# A minibinder against an RNA polymerase sigma-70 region 4 protein

The target is an RNA polymerase sigma-70 region 4 domain-containing protein from the Terrabacteria group.

Target sequence: MQGVTIEETKQWLNRGYKLRETIRILEKAQMRAYDIVTGTTITLSERVQESHGNGTENKLITYADYCRQIDCHKTDLFEILKQITNAIMKVENNIYKNILISRYINFETWENISQNIGYSYRQILRLHEKALRKVKDVLECHIESVI

Starting binder: MVKEIEKIIEELDEFDGAVYRQYKKILKIVKDKKIRKKLKKSYNKIESALLDILELLEEEIEELEAQ

Predicted complex (target, then binder):
């Protein structure tokens, strides 16, 4: 049976991090848009008779669109993290679970995981590779069971 | 067989963590730079030997599963 590779397993686990980074980028754009709208709206209200341009209205529309996109992505993130957590919890080894949760749910660095779990950095990386093999087995079993 | 070897690997992984955590506790107490350097060398030897054992056990599992 053609199965999931270790690299595919890691990419599957990293989906949460990638979407979280997208959300962070959009939140920065949202904050910039909010600053422009609040400042520009006050100024443009004082000069209502000035003709021209949907610049302020376009920026308000842009701000609202960021808010909607962020809300949609946050909902997707919760669903993705729920999927990842469910797979991790099927891994029976507690050391592997703790490394996987720390890395792929809590987005911790390897250095922080080493400090928090109390294994050397070298051992954390080794144990992570073994944990990936267990998640690979979980994903291969789930795919076969569902389909 | 494979299950017995896997259980030993799990116990060695827990042992490895325990050794590392004690090593870190020692470093919090011992401040002499010369002694800390010797402690690091000794810990690195322990870690490397343990990793060698673990790698050999993993190779044995792979050979058994290929049969």
């Amino acid at each position: 049976m053609q199965g999931v590779t270790i690299e595919e397993t890691k990419q599957w686990l990293n989906r949460g991090y990638k979407l979280r980074e997208t959300i962070r980028i959009l939140e920065k754009a949202q904050m910039r848009a909010y600053d422009i709208v609040t400042g520009t709206t006050i100024t443009l209200s004082e000069r209502v008779q000035e003709s021209h341009g949907n610049g302020t209205e376009n920026k308000l529309i842009t701000y609202a669109d960021y808010c909607r996109q962020i809300d949609c992505h946050k909902t997707d993130l919760f669903e993705i993290l729920k999927q990842i957590t469910n797979a991790i919890m099927k891994v029976e080894n507690n050391i592997y679970k703790n490394i996987l949760i720390s890395r792929y749910i809590n987005f911790e660095t390897w250095e922080n995981i080493s400090q928090n779990i109390g294994y050397s950095y070298r051992q954390i990386l080794r144990l992570h590779e073994k944990a990936l093999r267990k998640v690979k087995d979980v994903l291969e079993c789930h795919i076969e069971s569902v389909i | 067989m494979v299950k017995e070897i896997e259980k030993i690997i799990e116990e060695l992984d827990e042992f490895d963590g325990a050794v590392y955590r004690q090593y870190k506790k020692i470093l919090k107490i011992v401040k002499d730079k010369k002694i800390r350097k010797k402690l690091k060398k000794s810990y690195n030897k322990i870690e490397s030997a343990l990793l060698d054992i673990l790698e050999l056990l993993e190779e044995e599992i792979e050979e058994l599963e290929a049969q």

All structures and effects on binding here are computed predictions, not measurements.

## The binder's helices and the target's Gly118–Gln123 stretch

Introduced into the starting design, our first baseline, E14F+Y20N+S48W produces a large loss in predicted binding. On binder helix 1, Glu14 originally grazes target Ile95 and Tyr119, and Tyr20 lies across the target's Gly118–Ser120 loop. On helix 2, Ser48 hydrogen-bonds to target Arg122. The variant cannot be placed reliably, and no single mutation can be blamed.

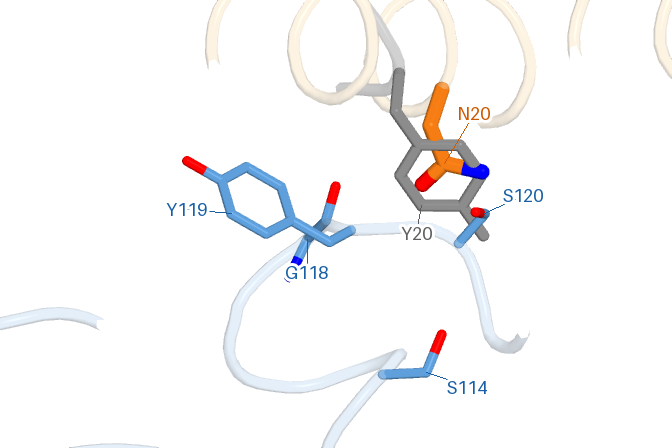
Y20N near target Ser114 and Gly118–Ser120, with the old side chain gray, the new one orange and target residues blue. Throughout, dashed lines are the polar contacts of just the one model drawn; a bond that most other predictions lack is treated as absent in the text.

Adding D16T+Y23K+L54I should leave predicted binding about the same. On helix 1, Thr16 still touches target Gln123 but lacks the aspartate's hydrogen bond, while position 23 makes no lasting contact either way. On helix 2, Ile54 rests against target Arg126 as leucine did. Contacts elsewhere come and go, and the baseline stays.

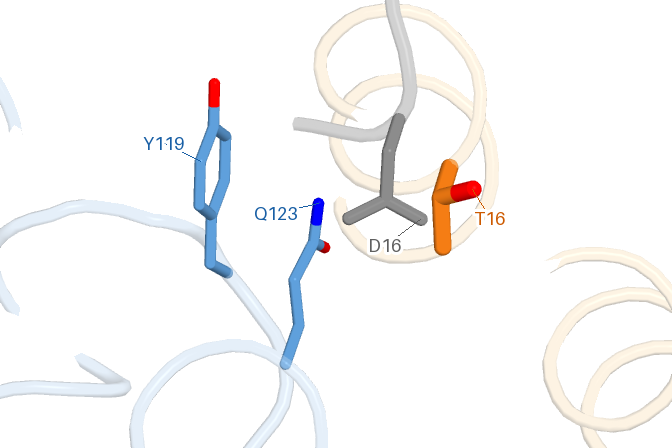
D16T beside target Tyr119 and Gln123.

Predicted binding for the E47K variant is far weaker than for the baseline. Binder Glu47, on helix 2, hydrogen-bonds to target Ser120 and forms a salt bridge with Arg122. With lysine, no dependable pose emerges, probably because a positive charge now faces that arginine.

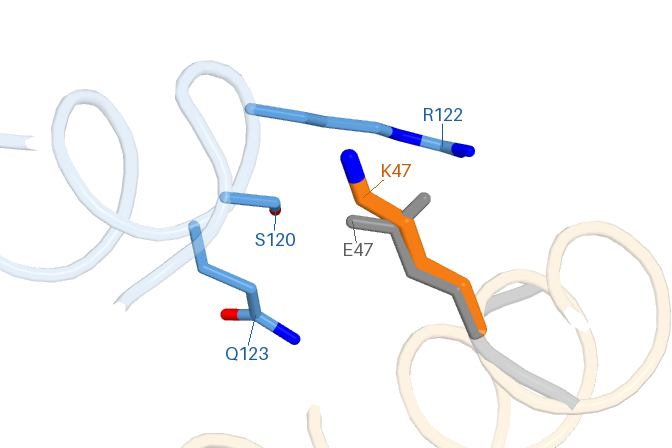
E47K laid onto the earlier design's pose, with target Ser120, Arg122 and Gln123.

In the baseline, G17L produces a large loss in computed binding. Gly17 on binder helix 1 only skims target Gly118 and Tyr119, and the leucine variant has no clear placement. I suspect the helix passes too close to the loop to accommodate a bulky side chain.

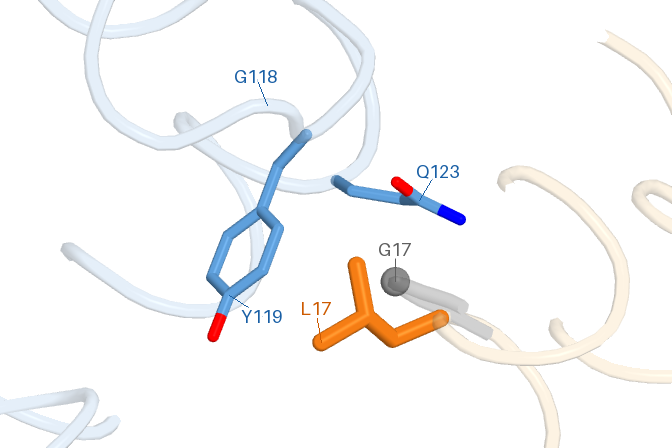
G17L beside target Gly118, Tyr119 and Gln123.

Adding S48N is expected to make little difference to binding. Asparagine keeps the hydrogen bond that serine makes to target Arg122, so either small polar group seems to serve. The baseline keeps serine.

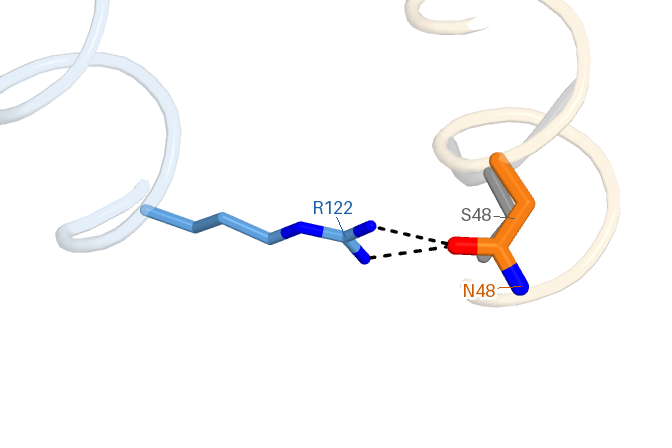
S48N beside target Arg122.

## Helix 1 and the target's loops

Modelled binding for the E10R variant is about level with the baseline, which stays. Position 10 on binder helix 1 merely brushes target Asn93 with either charge. Binder Asp13 loses its salt bridge to target Lys130, apparently at little cost.

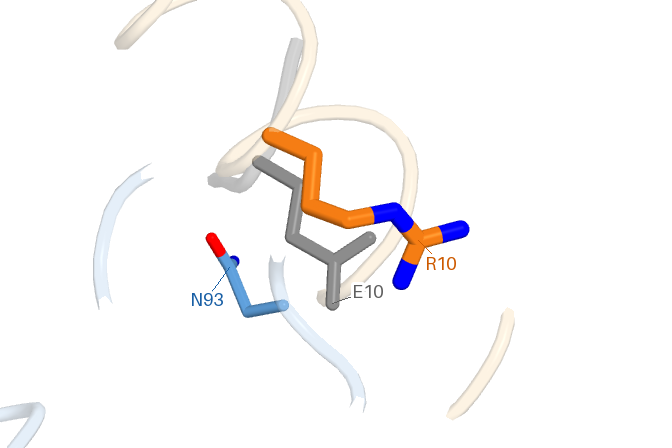
E10R beside target Asn93.

Introduced into the baseline, R21L produces a loss in predicted binding. Arg21 on binder helix 1 lies against target Gly118 and hydrogen-bonds to its backbone. A leucine side chain cannot make that bond, although the variant's pose is too uncertain to interpret.

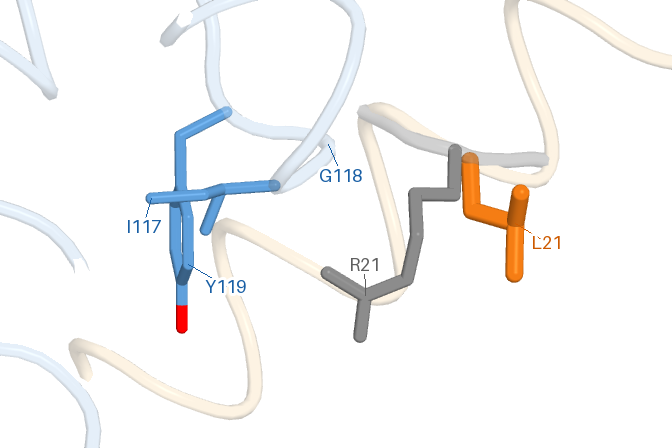
R21L beside target Ile117, Gly118 and Tyr119.

Adding R21K should make modelled binding weaker. Lysine preserves the charge and the packing against target Gly118, but the hydrogen bond disappears. Together with the leucine result, this suggests that arginine's reach and hydrogen-bonding geometry matter beyond its charge.

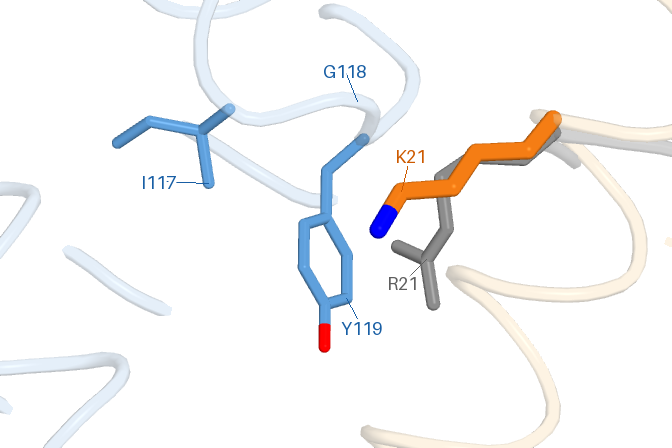
R21K beside target Ile117, Gly118 and Tyr119.

Computed binding strength for E10D+Y20V+S48E is lower than for the baseline. Binder Asp10 and Glu48 form new salt bridges to target Lys130 and Arg122 respectively, but Val20 lacks the tyrosine's contact with target Ser120. The pose shifts, adding hydrogen bonds to the target backbone at Asn116–Gly118 while losing packing from binder Asp13 and Asp16. The new polar contacts apparently do not compensate.

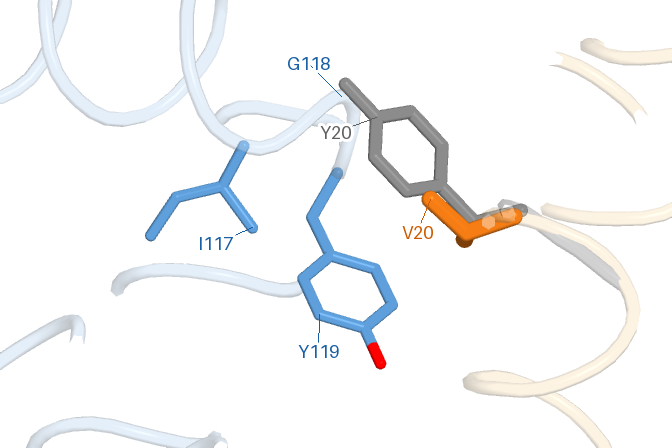
Y20V with the old binder laid onto the new pose, beside target Ile117, Gly118 and Tyr119.

In the baseline, E14Y produces no net change in predicted binding and is not retained. Tyrosine settles against target Ile95, which glutamate hardly reaches. The contacts do not explain why this extra packing earns nothing.

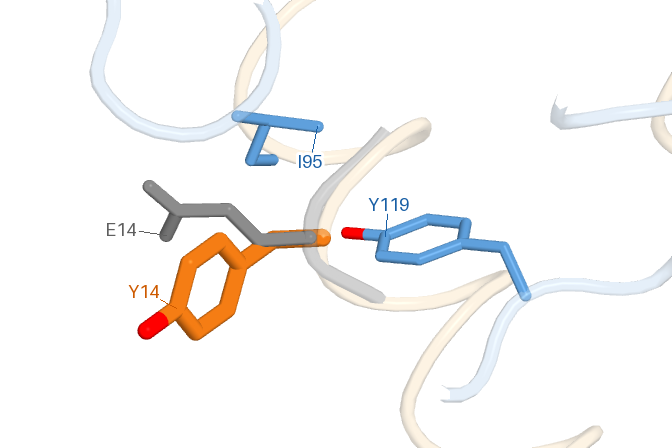
E14Y beside target Ile95 and Tyr119.

## The Tyr119 loop and the adjoining target helix

Adding D13M+Y20L+L54Q is predicted to weaken binding. On helix 1, Met13 lies against target Tyr119 and Leu127 but gives up the aspartate's salt bridges to Arg126 and Lys130. Binder Leu20 scarcely reaches the loop, and Gln54 trades packing against target Arg126 for a hydrogen bond to Gln123. Binder Arg21 also releases target Gly118, so a poorer hold on the loop may contribute.

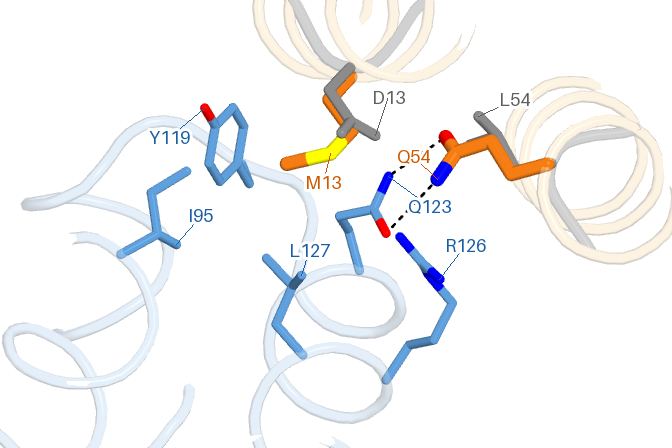
D13M+L54Q with the old binder laid onto the new pose, near target Tyr119, Gln123, Arg126 and Leu127.

Predicted binding for D13E+Y20H+S48A falls below the baseline. Binder Glu13 keeps the salt bridges but loses a backbone hydrogen bond to target Tyr119. Binder His20 still covers the loop, while Ala48 no longer engages target Arg122. The missing hydrogen bonds or the smaller ring could be responsible.

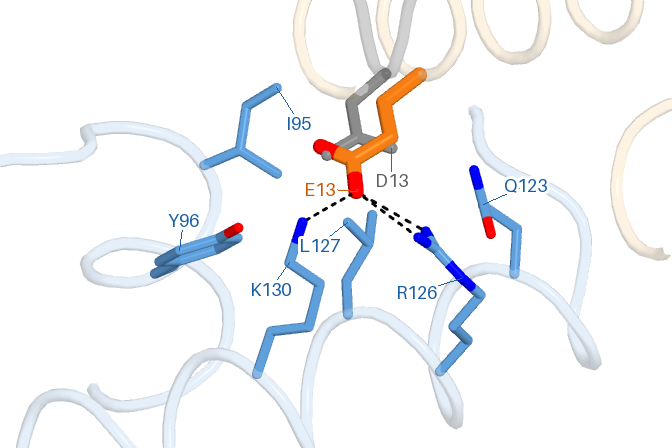
D13E among target Gln123, Arg126, Leu127 and Lys130.

Introduced together, E10A+G17A+Y20F produce a loss in modelled binding. In the binder, Ala10 leaves target Asn93, Ala17 presses against target Tyr119, and Phe20 keeps the loop contacts. Binder Asp13 loses contacts with target Tyr119, Leu127 and Lys130. The methyl at position 17 might nudge the helix, but its effect is not isolated.

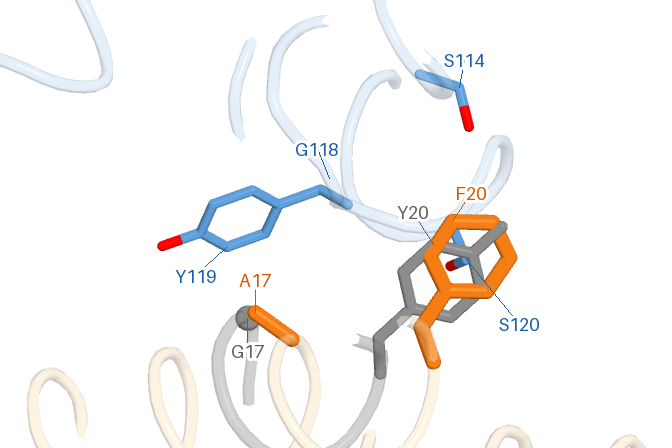
Y20F+G17A beside target Ser114 and Gly118–Ser120.

## Around target Arg122, Gln123 and Arg126

Adding Y43L+S48D+L51F should make predicted binding tighter, and this variant becomes the baseline. All three mutations sit on helix 2. Leu43 gives up a faint contact with target Ser120, and Asp48 turns the hydrogen bond to target Arg122 into a salt bridge. Binder Phe51 extends the leucine's packing against target Arg122 and Gln123 to Arg126. A carboxylate and a flat ring plausibly suit this arginine-rich surface, though the credit cannot be divided.

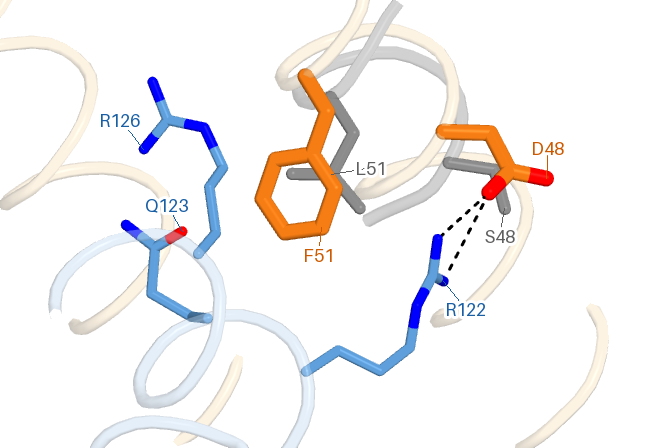
L51F+S48D beside target Arg122, Gln123 and Arg126.

Computed binding for the G17I variant is far weaker than for the new baseline. Isoleucine contacts target Tyr119, while binder Arg21 loses its packing and hydrogen bond at target Gly118. Bulk here probably holds the helix off the loop, which also fits the leucine and alanine variants.

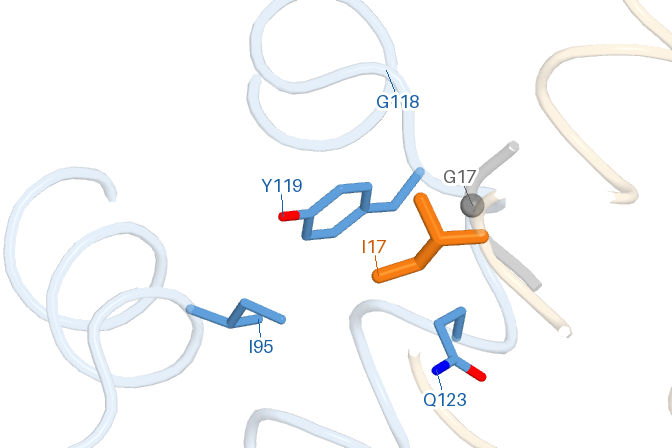
G17I beside target Ile95, Gly118, Tyr119 and Gln123.

Introduced into the baseline, E47K+D48N+L54Q produces a large loss in predicted binding. It removes the acids paired with target Arg122 and replaces the leucine against target Arg126, and no trustworthy pose results. E47K is the likeliest cause, given its effect alone in the starting design.

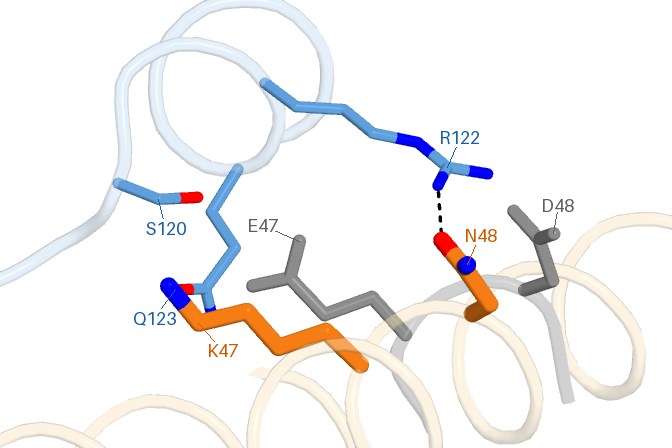
E47K+D48N beside target Ser120, Arg122 and Gln123.

Adding D16T is expected to tighten binding, and it is carried forward. Threonine rests against target Gln123 as aspartate does, so the contacts change elsewhere. Binder Gly17 gains a backbone hydrogen bond to target Gln123 and binder Glu55 a salt bridge to target Arg126, while binder Asp13 gives up a hydrogen bond and a salt bridge to those same partners. The binder may be seating a little differently. The earlier neutral result with D16T could reflect either its companion mutations or the older helix 2.

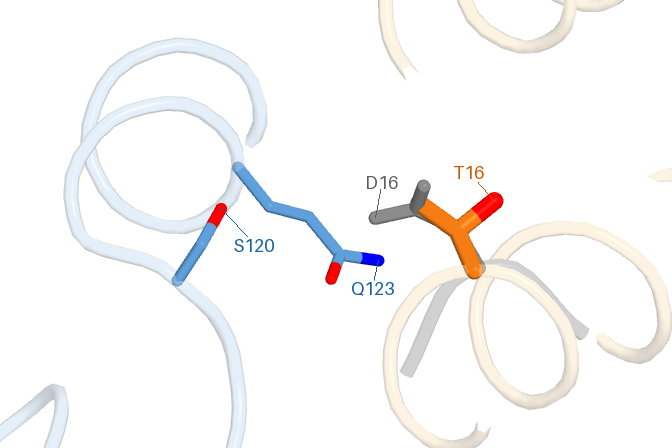
D16T beside target Ser120 and Gln123.

Predicted binding strength for R21M+F51Y+L54M is far lower than for the baseline. Binder Met21 touches target Gly118 and Tyr119 but lacks the arginine's hydrogen bond. Binder Tyr51 adds hydrogen bonds to target Gln123, and Met54 stays against target Arg126. Meanwhile binder Glu14, Gly17 and Asn44 lose hydrogen bonds to target Tyr119, Gln123 and Arg122 respectively. Losing Arg21 probably hurts again, and the new hydroxyl may compete for Gln123.

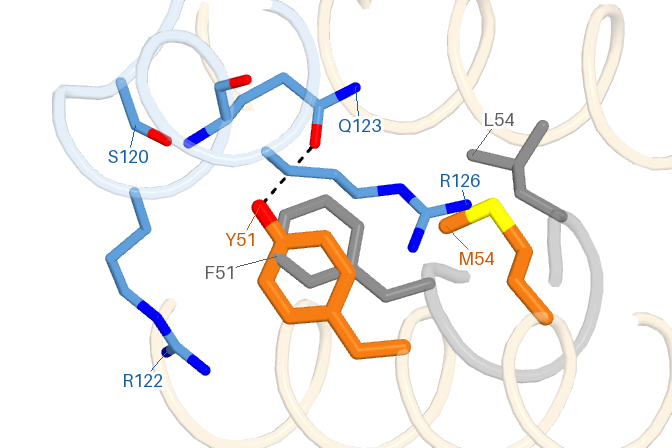
F51Y+L54M beside target Ser120, Arg122, Gln123 and Arg126.

## The whole interface

The best design carries D16T+Y43L+S48D+L51F. It is predicted to bind far better than the start, with a confidently modelled interface.

Final binder: MVKEIEKIIEELDEFTGAVYRQYKKILKIVKDKKIRKKLKKSLNKIEDALFDILELLEEEIEELEAQ

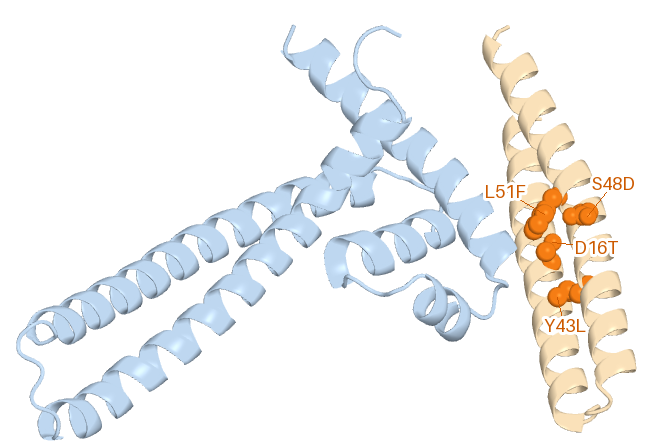
The final complex, with the target pale blue, the binder pale orange and side chains that differ from the start as orange spheres.

At the target's Gly118–Ser120 loop, the predictions favor a close approach by binder helix 1: glycine at 17, tyrosine at 20 lying across the loop, and arginine at 21 bonding to its backbone. Every replacement of Tyr20 fares worse, though always alongside other mutations. Threonine at 16 is favored against target Gln123 with the final helix 2, and binder positions 10 and 14 tolerate the single changes tried.

Along the target's basic helix, the predictions favor acids around a hydrophobic patch. Binder Glu47 and Asp48 pair with target Arg122, binder Glu55 and Glu58 pair with target Arg126 and Lys130, and binder Phe51 and Leu54 supply the packing between them. The support for Asp48 and Phe51 comes from their joint introduction with Leu43. The clearest things to avoid in the binder are bulk at 17, a positive charge at 47 and the loss of arginine at 21, even to lysine.